The target is an interleukin-18-like protein from sharks and rays (Elasmobranchii), possibly just one domain of it: MIKNIYGEVLIAHRDGNAGPVPIFDHRTFAEQTGNDSTNFNLVLYRTQLLKRMPRGIPIVFQIKVAGSDYHMYCTEEGDRKVVKFKEGSAPKNVEDNMKNIIFYQQTFDNTYSQFESAWALGWFLCTEVANRSHILGLKKVEKNQDEMIAVGLENVQ

The starting binder is a 119-residue nanobody: QVQLVESGGGLVQPGGSLRLSCAASGSVSSIRVMGWYRQAPGEQRESVASMVKSGTIYYADSVKGRFTISRDNAKNTVALQMNSLKPEDTAVYYCHAAASVGGNIESYWGQGTQVTVSS

The predicted pose of the binder on its target:
Amino acid sequence: MIKNIYGEVLIAHRDGNAGPVPIFDHRTFAEQTGNDSTNFNLVLYRTQLLKRMPRGIPIVFQIKVAGSDYHMYCTEEGDRKVVKFKEGSAPKNVEDNMKNIIFYQQTFDNTYSQFESAWALGWFLCTEVANRSHILGLKKVEKNQDEMIAVGLENVQ
Amino acid sequence: QVQLVESGGGLVQPGGSLRLSCAASGSVSSIRVMGWYRQAPGEQRESVASMVKSGTIYYADSVKGRFTISRDNAKNTVALQMNSLKPEDTAVYYCHAAASVGGNIESYWGQGTQVTVSS
């Protein structure tokens, strides 16, 4: 499971026939539909080049929702950088034209990781405070003490 | 383990004020964020205000400028000052804390306190 600084779980939330969207919510308070998933798989890309990359381990976030495979990607909507899901599993190999699906896993502290977008260097996965909820977004970080980019990885027992 | 004890709810007229308080006990040094959620009948629970350990504060748009979250580190207490209250602020308000416990992220909740804004 993936958790933010609030202890909320990242959910691939699907309402009707639309593709899933990445939201944060507390598992004990969330109404679950049959199309929600929290069982993310982090696909690691280990090559000779990984030993020389200072930005951390390149990964792709993959999840199965209602029988279909999805993976996370970054894009722009207007002037905003956003995070979405694209149908399909993570590729076996990554190429230079796939930066929008690649995140660098780095240490935030002894509890949390942080994930830098390879597509937008200096931008990190974050909790965005929306009007009624928290959602997964991207935030440019100029200081090292922004708890909104802290992401916890917990094994499902 | 973190325990949260809330106080300060009640009945108030529109335009009035209330102050909610939440005292944390137990493993308080492990707390990463404290804040307030609310839930009105038939609605999902929603975030109202929060303060991360570093002191950064976040508010829901519907309460900005009317509500103020504050912290007393000596007493491990957070407070929510609610001014210019409206009928739509009527809800059960819950204190929330998230803490790093044994390498995991754990959430803790108060019992909730009713706030009613009515003529």

The site on the target centers on the loop residues I5 and Y6. Around them lie the strand residues K3, G7 and E154, a loop running from D109 to Y112, H26 in another loop, and E147 and M148 in a helix. Numbering is sequential along each chain rather than by an antibody scheme. Every structure and binding outcome here is computed, and nothing has been measured. Each candidate adds substitutions to the current lead, which is initially the starting nanobody.

The first candidate is S54->H in CDR2, and its predicted binding is weaker than the lead's. Serine hydrogen-bonds to target E147 through both backbone and side chain. Histidine keeps the side-chain bond but loses the backbone one, perhaps because its ring is too bulky to sit as close.

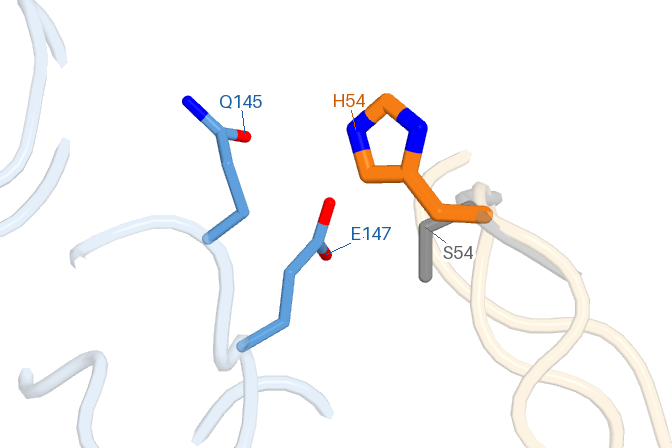
S54->H beside target Q145 and E147, with the old side chain gray, the new one orange and target residues blue. Here and below, any dashes link polar atoms that lie close in one sampled model; the text counts only contacts that most of the models share.

For V52->Y/S54->Q/Y58->F/I105->M, the predicted result is a large loss. In the lead, the three CDR2 residues meet target E147 and M148, while I105 in CDR3 lies against target K3 and Y112 and forms backbone hydrogen bonds to K3 and E154. The candidate cannot be placed reliably on the target, so no single substitution can be blamed.

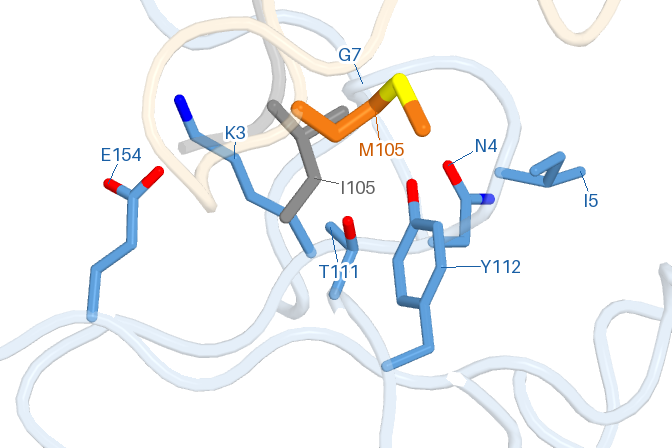
I105->M with target K3, T111, Y112 and E154.

S50->M, in CDR2, seems not to matter for modelled binding. Methionine still touches target Y6 but cannot make serine's hydrogen bond to it. That bond looks dispensable, though small shifts elsewhere may offset its loss.

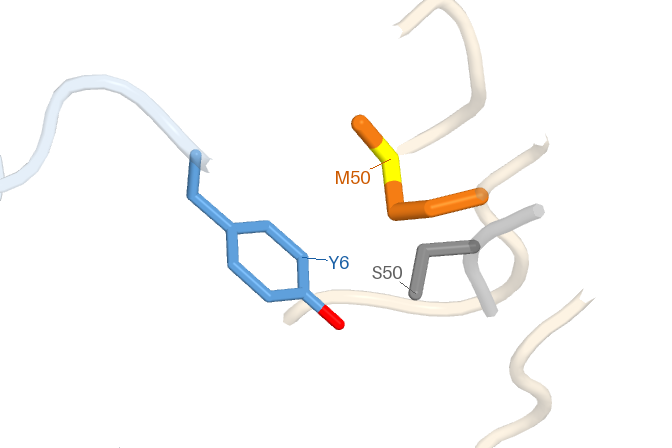
S50->M next to target Y6.

V33->I, in CDR1, shows improved predicted binding and becomes the current lead. Valine reaches only target Y6, while isoleucine, one carbon larger, also reaches I5. Covering more of this hydrophobic patch is the likely benefit.

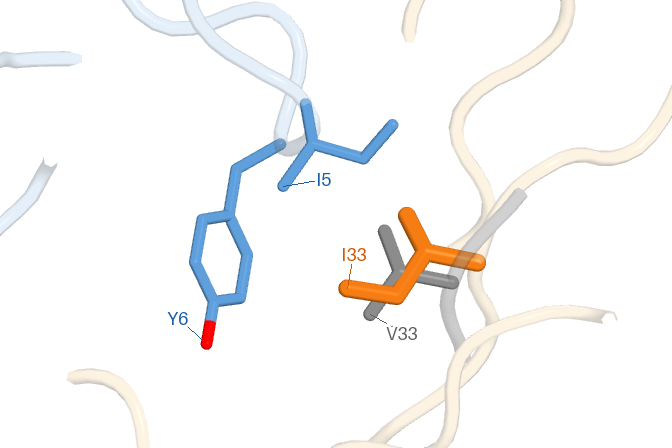
V33->I with target I5 and Y6.

Given A98->V in CDR3, the candidate is expected to equal the lead, so alanine stays. Valine adds target G7 to the existing Y6 contact, but binder S50 slips off Y6 and binder H96 off target H26. The gain and losses may cancel.

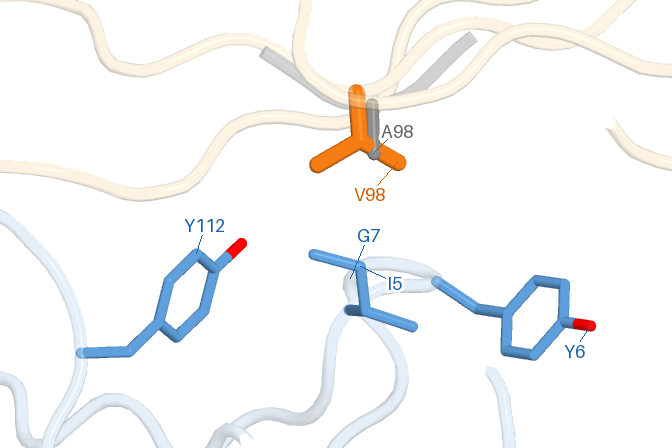
A98->V among target I5, Y6, G7 and Y112.

According to the model, I33->V/N104->Q likely diminishes binding. Glutamine in CDR3 rests against target E154 just as asparagine does, while valine gives up target I5. Since position 33 has already been tested alone, undoing that gain is the simplest explanation.

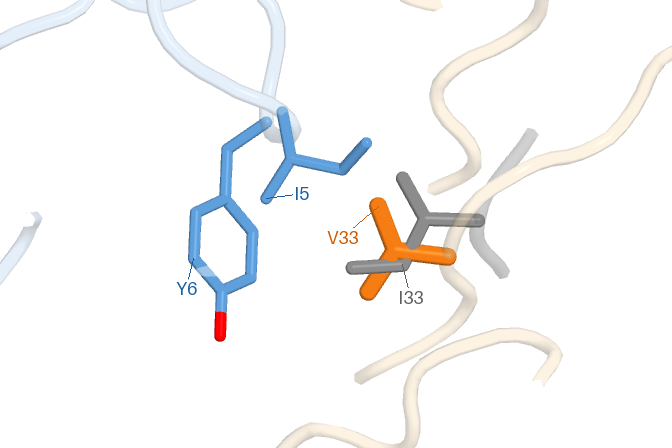
I33->V with target I5 and Y6.

Set against the lead, V52->R/I105->N is predicted to bind far more weakly. Valine's contact with target E147 and isoleucine's with K3 and Y112 give way to a complex the model cannot settle on. Both collapses so far alter binder positions 52 and 105 together, so either or both could be sensitive.

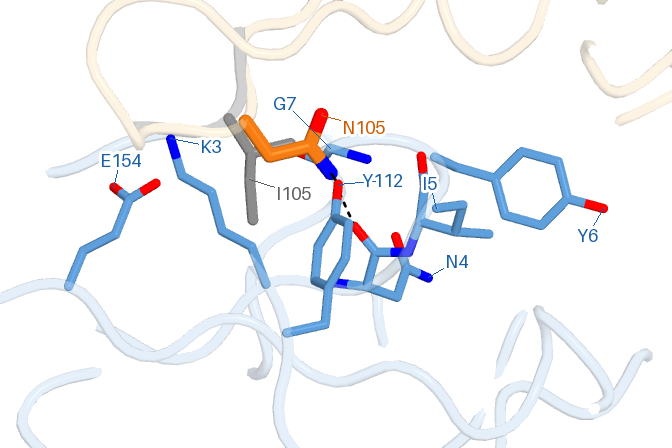
I105->N amid target K3, I5, Y112 and E154.

The computed call for Y58->N/H96->N is a loss. Y58 in CDR2 hydrogen-bonds to target D146 and leans on M148, while H96 in CDR3 bonds to the backbone of target Y6 and touches Y6 and H26. The smaller asparagines only graze the target, and binder S107 also loses its bond to Y6. Removing either ring could be responsible.

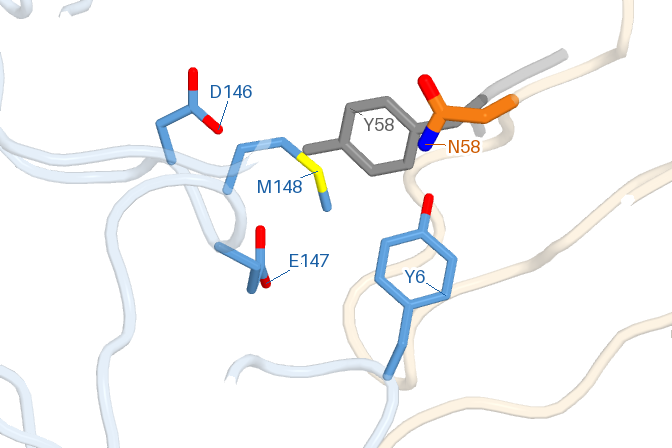
Y58->N near target Y6, D146 and M148.

R32->W, in CDR1, seems to hurt predicted binding. Tryptophan keeps the contact with target Y112 and adds I5, but it cannot replace arginine's salt bridge to target D109. Binder S100 also loses a hydrogen bond to target T111. At this acidic spot, charge appears to be worth more than extra hydrophobic surface.

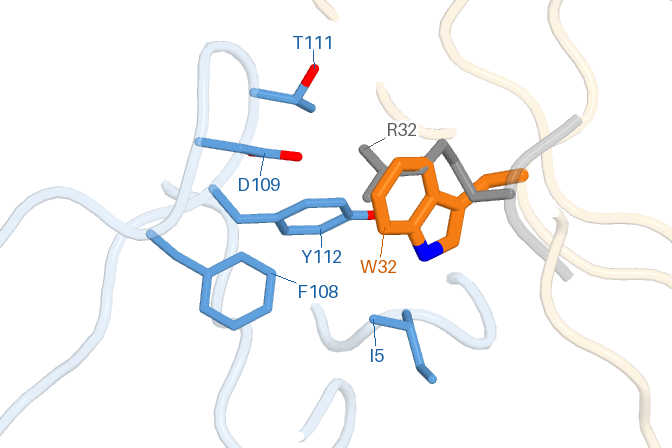
R32->W with target I5, D109 and Y112.

I57->T/S107->N shows improved binding in the model and takes over as lead. Position 57 in CDR2 has no lasting contact with the target in either form. In CDR3, serine's hydrogen bond to the target Y6 backbone gives way to one from asparagine to the backbone of G7, which it also nestles against. That closer fit may help, but the pair is not tested separately.

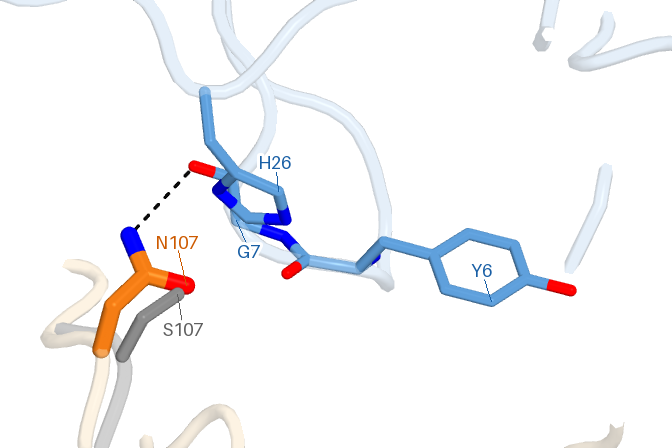
S107->N beside target Y6, G7 and H26.

With I33->Y/N104->S, the candidate is expected to fall far short of the lead. Tyrosine touches target Y6 but not I5, and serine only brushes target E154. Binder H96 also loses its hold on target Y6 and H26. A large ring at 33 may disturb the center of the interface, though the serine could contribute.

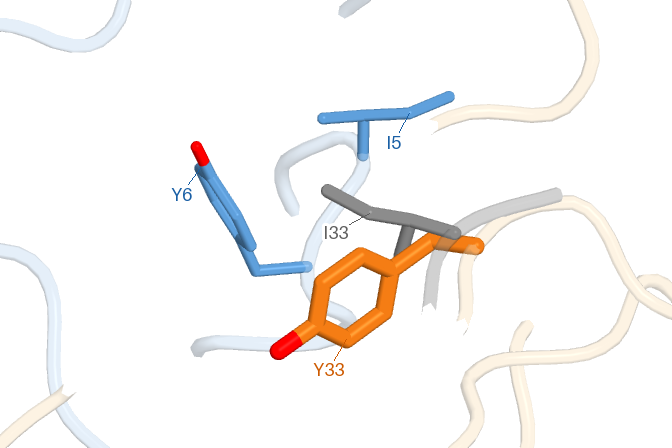
I33->Y with target I5 and Y6.

The model suggests that A98->N/S100->E greatly diminishes binding. Asparagine trades alanine's contact with target Y6 for hydrogen bonds to Y112 and the I5 backbone. Glutamate, also in CDR3, loses serine's hydrogen bond to target T111 and finds no stable partner. Binder Y37 and H96 lose their links to target H26 as well, hinting that the new bonds come at the cost of a shifted interface.

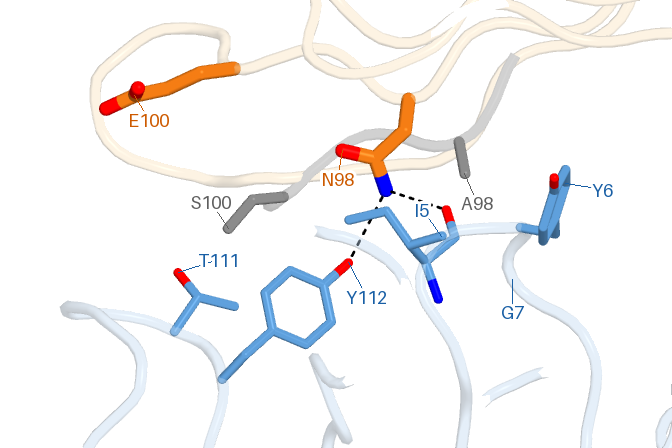
A98->N/S100->E among target I5, Y6, T111 and Y112.

T56->K/Y58->V/G103->K/N104->R is predicted to bind better than the lead and replaces it. Positions 56 and 103 had no persistent contacts. Now K56 hydrogen-bonds to the backbone of target Q145, while K103 bonds to the backbone of target N110 and lies along T111. V58 keeps the contact with target M148, and R104 only skims T111 and E154. Added reach and positive charge plausibly suit a site rich in acidic residues, but the credit belongs to the set.

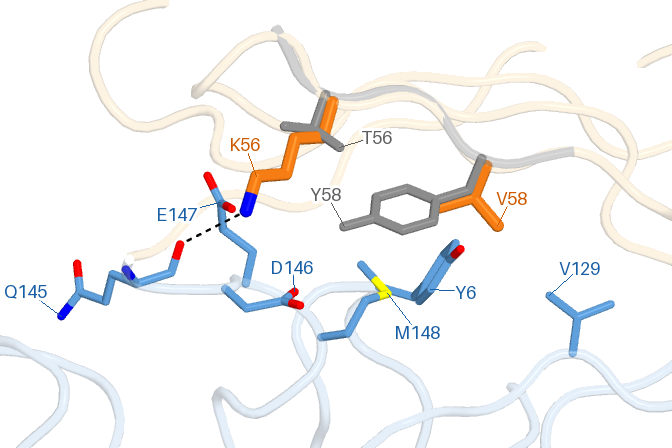
Y58->V and T56->K with target Q145, D146, E147 and M148.

For S50->P/V52->A/V58->I/G102->D, the modelled outcome is a large loss. Proline and alanine keep their contacts with target Y6 and E147 respectively, and isoleucine extends from M148 to V129 and Y6. Aspartate in CDR3, however, loses glycine's backbone hydrogen bond to target T111. An acid near target D109 or a proline straining its strand could each be costly.

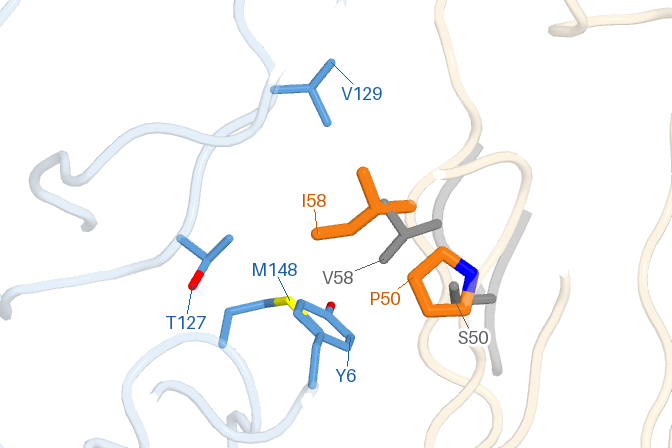
V58->I and S50->P with target Y6, V129 and M148.

V52->T/K56->S/V58->Y/R104->K seems to make no difference to predicted binding, and the lead stays. Serine loses lysine's bond to target Q145, while threonine gains one to target E147, possibly in compensation. Tyrosine meets target M148 as valine does, and position 104 remains on the fringe.

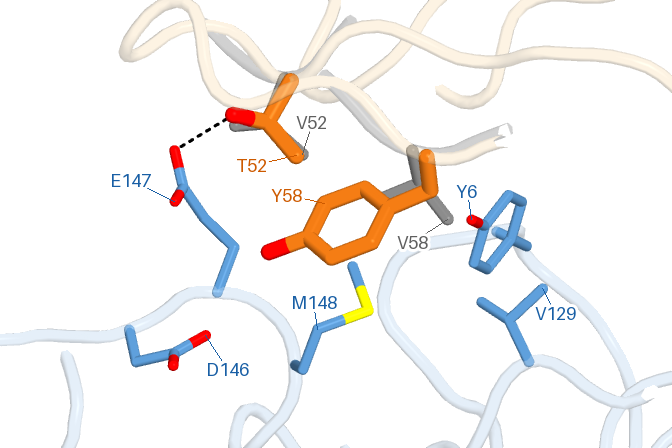
V58->Y and V52->T near target D146, E147 and M148.

I33->L shows unchanged binding in the model, so isoleucine is kept. Leucine also spans target I5 and Y6, which supports the idea that this position needs an aliphatic side chain long enough to reach both.

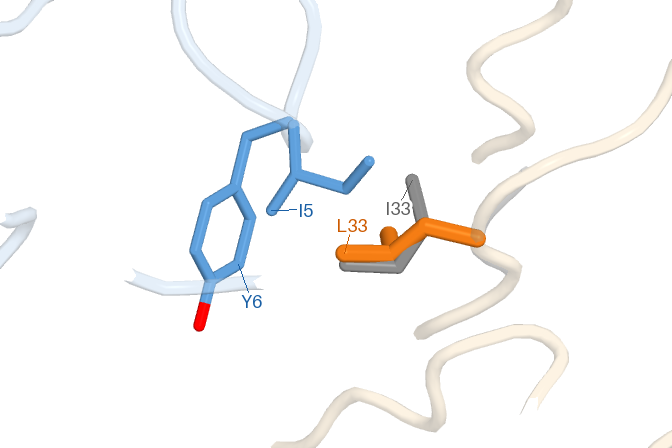
I33->L with target I5 and Y6.

Given R104->K/N107->A, the candidate is expected to match the lead and is not adopted. Lysine, like arginine, makes only glancing contact with target E154. Alanine loses the bond to target G7, while binder S100 regains its bond to target T111. The asparagine bond therefore does not look essential in this lead.

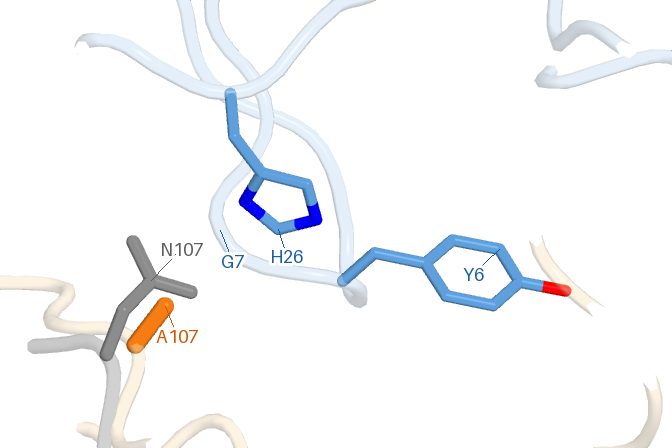
N107->A beside target Y6, G7 and H26.

The best design overall carries V33->I/T56->K/I57->T/Y58->V/G103->K/N104->R/S107->N. It has a confidently modelled interface and is predicted to bind far better than the start: QVQLVESGGGLVQPGGSLRLSCAASGSVSSIRIMGWYRQAPGEQRESVASMVKSGKTVYADSVKGRFTISRDNAKNTVALQMNSLKPEDTAVYYCHAAASVGKRIENYWGQGTQVTVSS

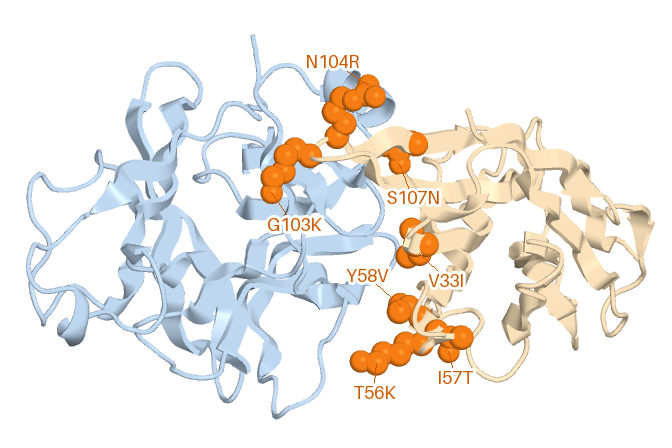
The final complex, with the target pale blue, the binder pale orange and side chains that differ from the start as orange spheres.

For this target, the predictions favor a close hydrophobic fit over its I5 and Y6, with isoleucine or leucine at binder position 33 and alanine or valine at 98. They favor arginine at 32 to pair with target D109, and serine over histidine at 54 to bond with target E147. Binder H96, which bridges target Y6 and H26, and I105, which lies against target K3 and Y112, are worth keeping, although both were changed only in combination.

Around the rim, the predictions lean toward basic side chains, such as binder K103 reaching the target's N110 backbone. Binder position 58 accepts valine or tyrosine against target M148, and 56, 104 and 107 allow some variety. They argue against aromatic rings at 32 or 33 and a return to valine at 33. With less certainty, since these came in groups, they also argue against acids at 100 or 102, asparagine at 58 or 98, proline at 50 and large side chains at 52.